# Fitting a nanobody to ADP-ribosylation/crystallin J1

The nanobody covers a patch of helices, loops and a little strand on the bacterial protein ADP-ribosylation/crystallin J1, where aromatic and aliphatic side chains lie among charged ones. All structures and binding outcomes here come from computation, not from measurement.

Target sequence: MTAIRPKTTVLYRPIGRKELDLIAESGFLAFPPRLPGQPIFYPVLNESYATQIARDWNTNDAASGFVGFVTRFRVRSAFLARYEVKTVGGSAHQEYWIPAEDLDEFNQNLDGPIEVIAEFLPRGRSA

Starting nanobody: EVQLQASGGGLVQAGGSLRLSCAASRSLSDFFIMGWYRQAPGKQRELVASISYDGSTNYPDSVKGRFAISRDNAENTVYLQMNSLKPEDTAVYYCNTRKNSYVDFWGQGTQVTVSS

Every mutation is in the binder, whose binding loops are CDR1, CDR2 and CDR3. Each mutant is built on the running best, initially the starting nanobody.

## Phe32Val and Ser56Arg

Phe32 in CDR1 rests against target Tyr49, Ile53 and Trp57, while Ser56 in CDR2 grazes target Gly89 and Gly90. How is Phe32Val with Ser56Arg expected to bind relative to the running best?

Result: Binding is predicted to be impaired. The binder shifts, and although Arg56 hydrogen-bonds to the backbone of target Gly89, Val32 makes no lasting contact. Losing the ring may be responsible, but neither mutation is tested alone.

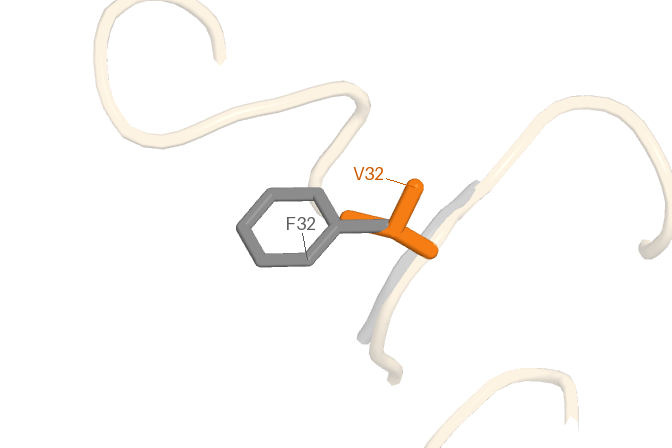
Phe32Val, with the old binder overlaid on the new pose, follows the close-up colours: old side chain gray, new orange, and target residues (none here) blue. The close-ups each come from a single predicted structure, whose polar contacts are dashed; a bond that most other predictions lack is treated as absent in the text.

## Phe32Tyr and Lys99Thr

Phe32 meets target Tyr49, Ile53 and Trp57, and Lys99 in CDR3 forms a salt bridge with target Asp61. Would Phe32Tyr with Lys99Thr disrupt binding?

Result: No, predicted binding looks undisturbed. Tyr32 keeps the same partners, and Thr99 hydrogen-bonds to target Asp61. The salt bridge seems dispensable in this pairing.

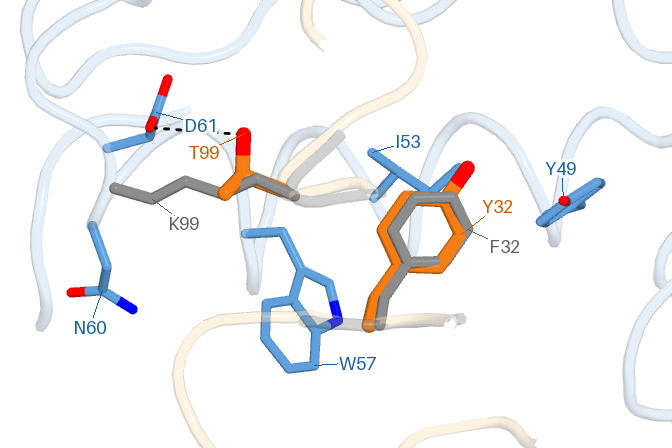
Phe32Tyr and Lys99Thr with target Tyr49, Ile53, Trp57 and Asp61.

## Asp30Thr and Ile33Pro

In CDR1, Asp30 brushes target Trp57 and Ile33 leans on target Val88. Which binds more strongly, Asp30Thr with Ile33Pro or the running best?

Result: The running best, by a large predicted margin. The mutant cannot be placed reliably on the target. Proline may distort the loop, though its effect is not isolated.

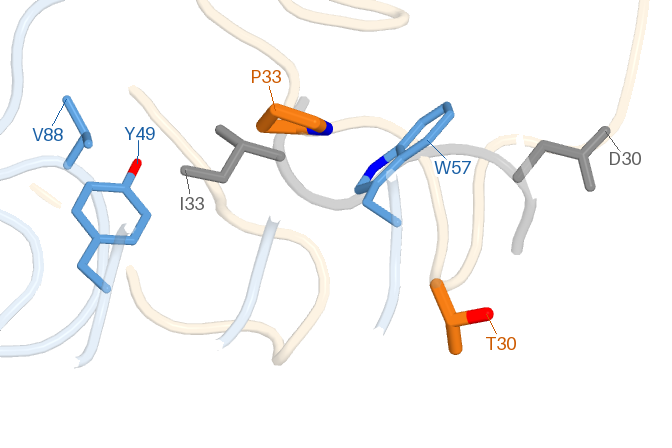
Asp30Thr and Ile33Pro with target Tyr49, Trp57 and Val88.

## Val103Trp

Val103 in CDR3 only skims target Gln38 and Ala63. If the Val103Trp mutant were made, would it lose grip?

Result: No, its modelled grip stays about the same. Trp103 settles against target Leu35 and Ala63, and hydrogen bonds appear nearby. The contacts do not explain the lack of benefit, and the mutation is not kept.

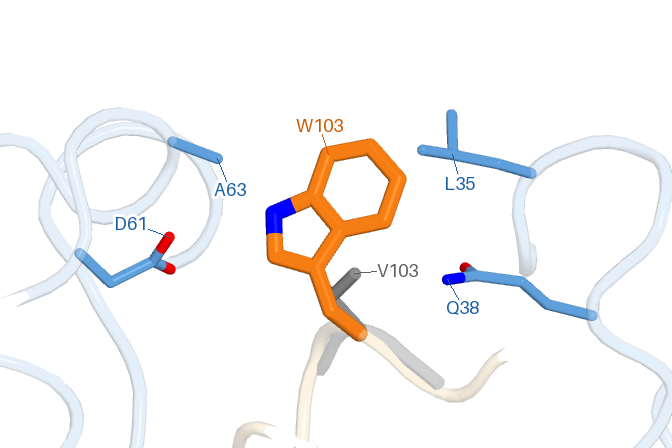
Val103Trp with target Leu35, Gln38, Asp61 and Ala63.

## Asp30Asn

Asp30 lies at the fringe of the interface, just reaching target Trp57. Is Asp30Asn neutral for binding?

Result: Yes, it is predicted to be neutral. Asn30 keeps the same faint contact, suggesting that the negative charge matters little.

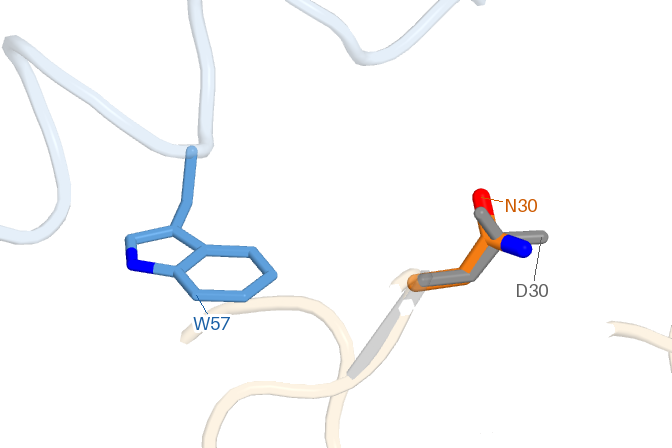
Asp30Asn beside target Trp57.

## Asn58Ser

The binder's Asn58, in CDR2, lies against target Thr87 and Val88. What binding outcome is expected for Asn58Ser?

Result: Computed binding is comparable to the running best. Ser58 hydrogen-bonds to the backbone of target Thr87, perhaps offsetting the lost packing.

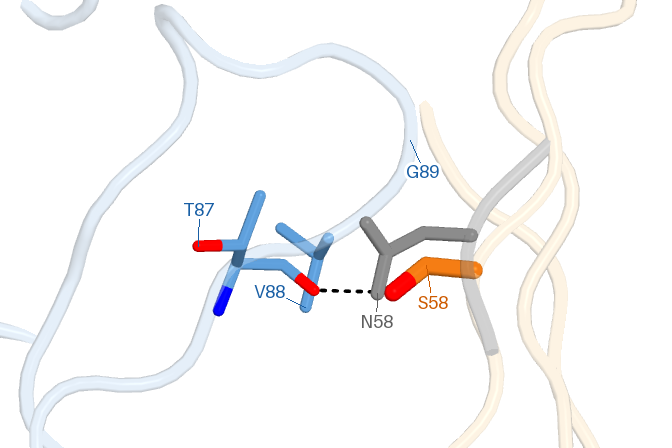
Asn58Ser with target Thr87, Val88 and Gly89.

## Ser56Asn and Asn58Pro

Binder Ser56 skims target Gly89 and Gly90, and binder Asn58 meets target Thr87 and Val88. Would Ser56Asn with Asn58Pro disrupt binding?

Result: No, modelled binding is about unchanged. Both new residues contact target Gly89, and Pro58 retains its predecessor's partners. This part of CDR2 appears tolerant.

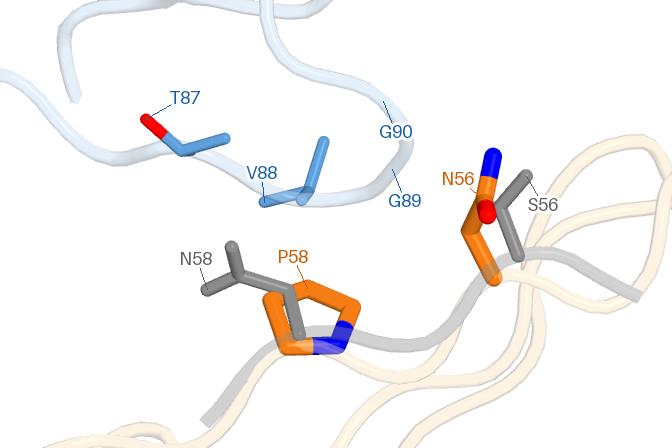
Ser56Asn and Asn58Pro with target Thr87 through Gly90.

## Tyr53Ser and Asp104Asn

Tyr53 in CDR2 hydrogen-bonds to target Gln52 and rests on target Trp57. Asp104 in CDR3 hydrogen-bonds to target Tyr42. How does Tyr53Ser with Asp104Asn rank against the running best?

Result: The running best is predicted to bind more strongly. Ser53 still reaches target Trp57, but Asn104 hardly meets target Tyr42, and both hydrogen bonds vanish. Either mutation could account for the decline.

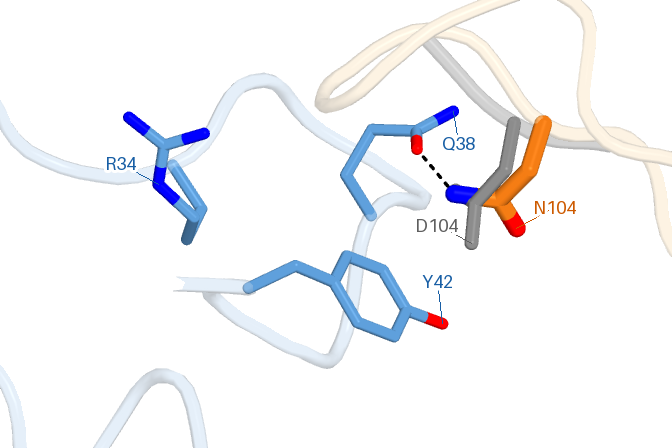
Asp104Asn with target Arg34, Gln38 and Tyr42.

## Ser101Leu and Asp104Val

Ser101 in CDR3 touches target Pro14 and hydrogen-bonds through its backbone to target Arg13, while Asp104 bonds to target Tyr42. Would a mutant carrying Ser101Leu and Asp104Val lose grip?

Result: No, its grip is predicted to tighten, and it becomes the running best. Leu101 keeps the serine's contacts, both new side chains press against target Tyr42, and the Val104 backbone bonds to target Gln38. Elsewhere, framework Tyr37 and Gln44 gain contacts, while binder Tyr53 loses its hydrogen bond. Covering the target's ring with nonpolar groups plausibly helps, though the credit belongs to the pair.

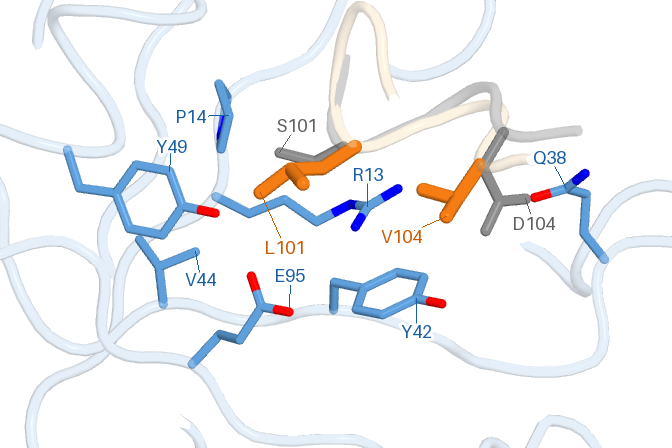
Ser101Leu and Asp104Val with target Arg13, Pro14, Gln38 and Tyr42.

## Tyr53Val

Binder Tyr53 still rests on target Trp57. How is Tyr53Val expected to affect binding?

Result: Predicted binding is impaired. Val53 scarcely reaches the tryptophan, and framework Tyr37 and Gln44 lose contacts. A short side chain seems a poor substitute for the ring, consistent with the earlier serine mutant.

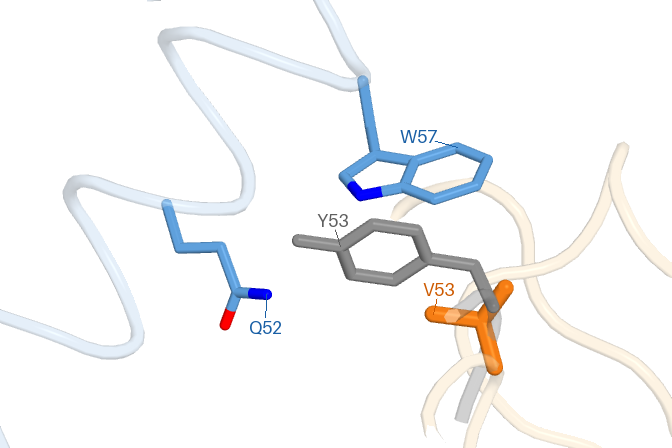
Tyr53Val with target Gln52 and Trp57.

## Tyr102Asp

Tyr102 in CDR3 lies against target Glu19 and Leu35, and its backbone bonds to target Arg34. Would Tyr102Asp disrupt binding?

Result: Yes, computed binding weakens. Asp102 forms salt bridges with target Arg13 and Arg34 but sits near target Glu19, and binder Lys99 loses its own salt bridge. Repulsion from the glutamate and the cost of stripping water from a charge may outweigh the new pairs.

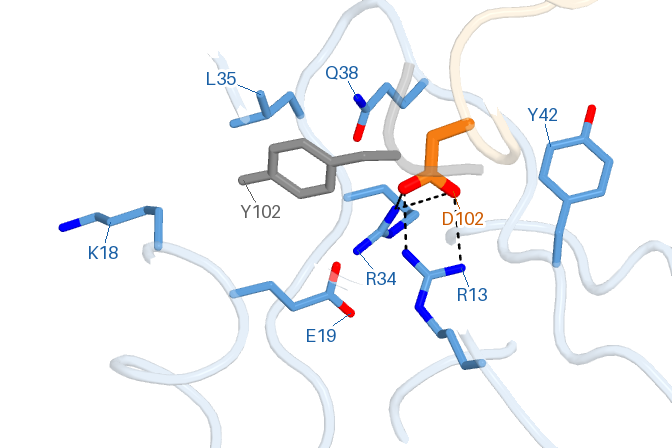
Tyr102Asp with target Arg13, Glu19, Arg34 and Leu35.

## Ile33Val

Ile33 now only brushes target Val88 and Gly89. Which binds more strongly, Ile33Val or the running best?

Result: The prediction favors the running best. Val33 still grazes target Val88, but framework Tyr37 and Gln44 lose contacts. The local change explains little, so the effect may be indirect.

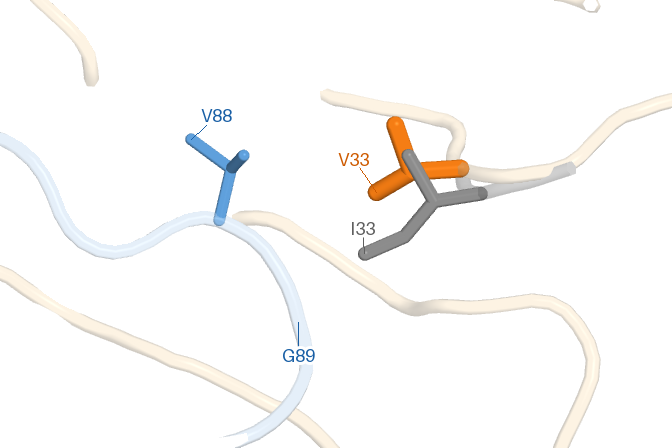
Ile33Val with target Val88 and Gly89.

## Phe32Met and Leu101Lys

Phe32 sits among target Tyr49, Gln52, Ile53, Trp57 and His93, and Leu101 covers target Pro14 and Tyr42. Would Phe32Met with Leu101Lys loosen the binder's grip?

Result: Yes, the predicted grip loosens greatly, and no dependable bound structure emerges. Removing a ring or putting a charge on a nonpolar patch could each be costly.

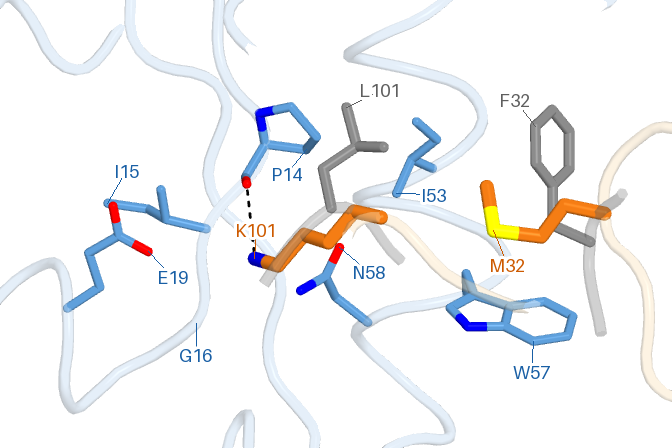
Phe32Met and Leu101Lys with target Pro14, Glu19, Ile53 and Trp57.

## Val103Trp alongside Leu101 and Val104

With Leu101 and Val104 in place, binder Val103 rests against target Gln38. Is Val103Trp neutral in this setting?

Result: No, it is predicted to be beneficial and joins the running best. Trp103 hydrogen-bonds to target Asp61 and contacts target Ala63, although binder Tyr102 and Val104 lose backbone bonds to target Arg34 and Gln38. The same mutation was neutral before, so its altered neighbours may position the ring more usefully.

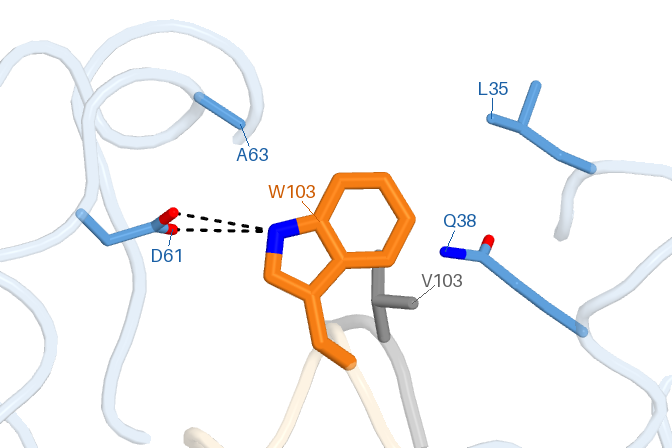
Val103Trp with target Leu35, Gln38, Asp61 and Ala63.

## Tyr102Thr

Tyr102 now lies against target Gln38 and bonds to it through its own backbone. What outcome is expected for Tyr102Thr?

Result: Predicted binding improves, making this the running best. Thr102 only skims target Arg13, Glu19, Leu35 and Gln38. However, binder Trp103 gains contact with target Leu35 and Gln38, and binder Val104 recovers its backbone bond. Threonine may make room for its neighbours without bringing aspartate's charge.

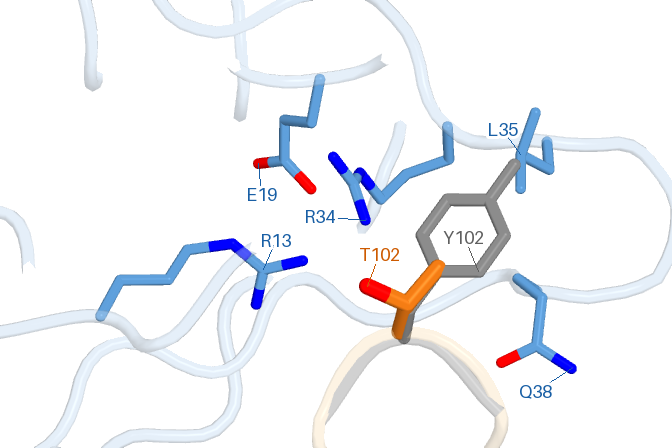
Tyr102Thr with target Arg13, Glu19, Leu35 and Gln38.

## Asn100Pro

Asn100 in CDR3 hydrogen-bonds to target Asp61. Would Asn100Pro disrupt binding?

Result: Yes, modelled binding is severely disrupted. Pro100 meets target Ile53 and Trp57 instead, the binder shifts, and framework contacts are lost. Proline cannot donate a hydrogen bond and restricts the backbone, and either property could matter.

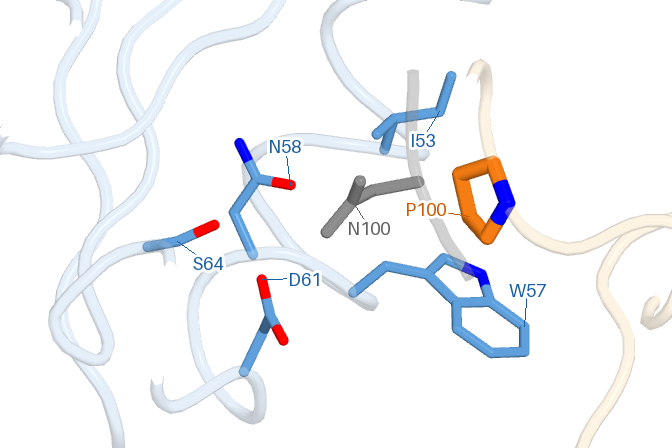
Asn100Pro with target Ile53, Trp57 and Asp61.

## The overall design and the target's preferences

The best design carries Ser101Leu, Tyr102Thr, Val103Trp and Asp104Val, all in CDR3. It is predicted to bind far better than the starting nanobody, with a confidently modelled interface.

Final sequence: EVQLQASGGGLVQAGGSLRLSCAASRSLSDFFIMGWYRQAPGKQRELVASISYDGSTNYPDSVKGRFAISRDNAENTVYLQMNSLKPEDTAVYYCNTRKNLTWVFWGQGTQVTVSS

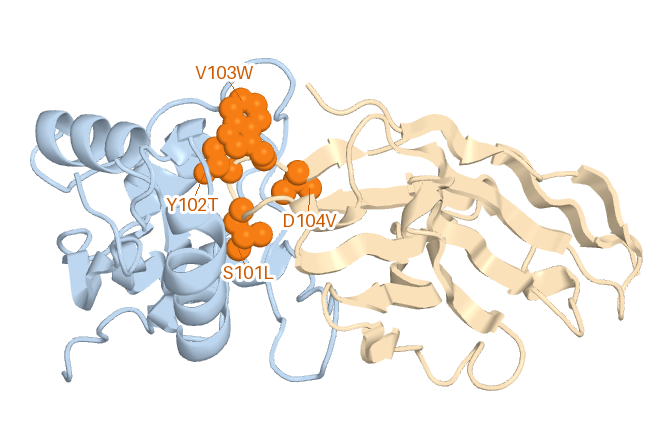
The final complex, with the target pale blue, the binder pale orange and the mutated side chains as orange spheres.

The predictions favor nonpolar side chains at binder positions 101 and 104, introduced together around target Tyr42. In that setting they favor tryptophan at 103, against target Leu35, Gln38 and Ala63, with a small uncharged neighbour at 102. They also favor keeping aromatic rings at 32 and 53 near target Trp57, isoleucine at 33, and Asn100 bonded to target Asp61.

Binder Arg98 pairs with target Glu95, and framework Tyr37, Arg45, Leu47 and Trp106 cover target Val88 and Trp97, though no mutant tests them. Binder positions 30, 58 and 99 tolerate some change. The predictions argue against proline at 100, aspartate at 102 and valine at 33 or 53, and, less certainly because they come in pairs, against proline at 33, lysine at 101 and losing the ring at 32.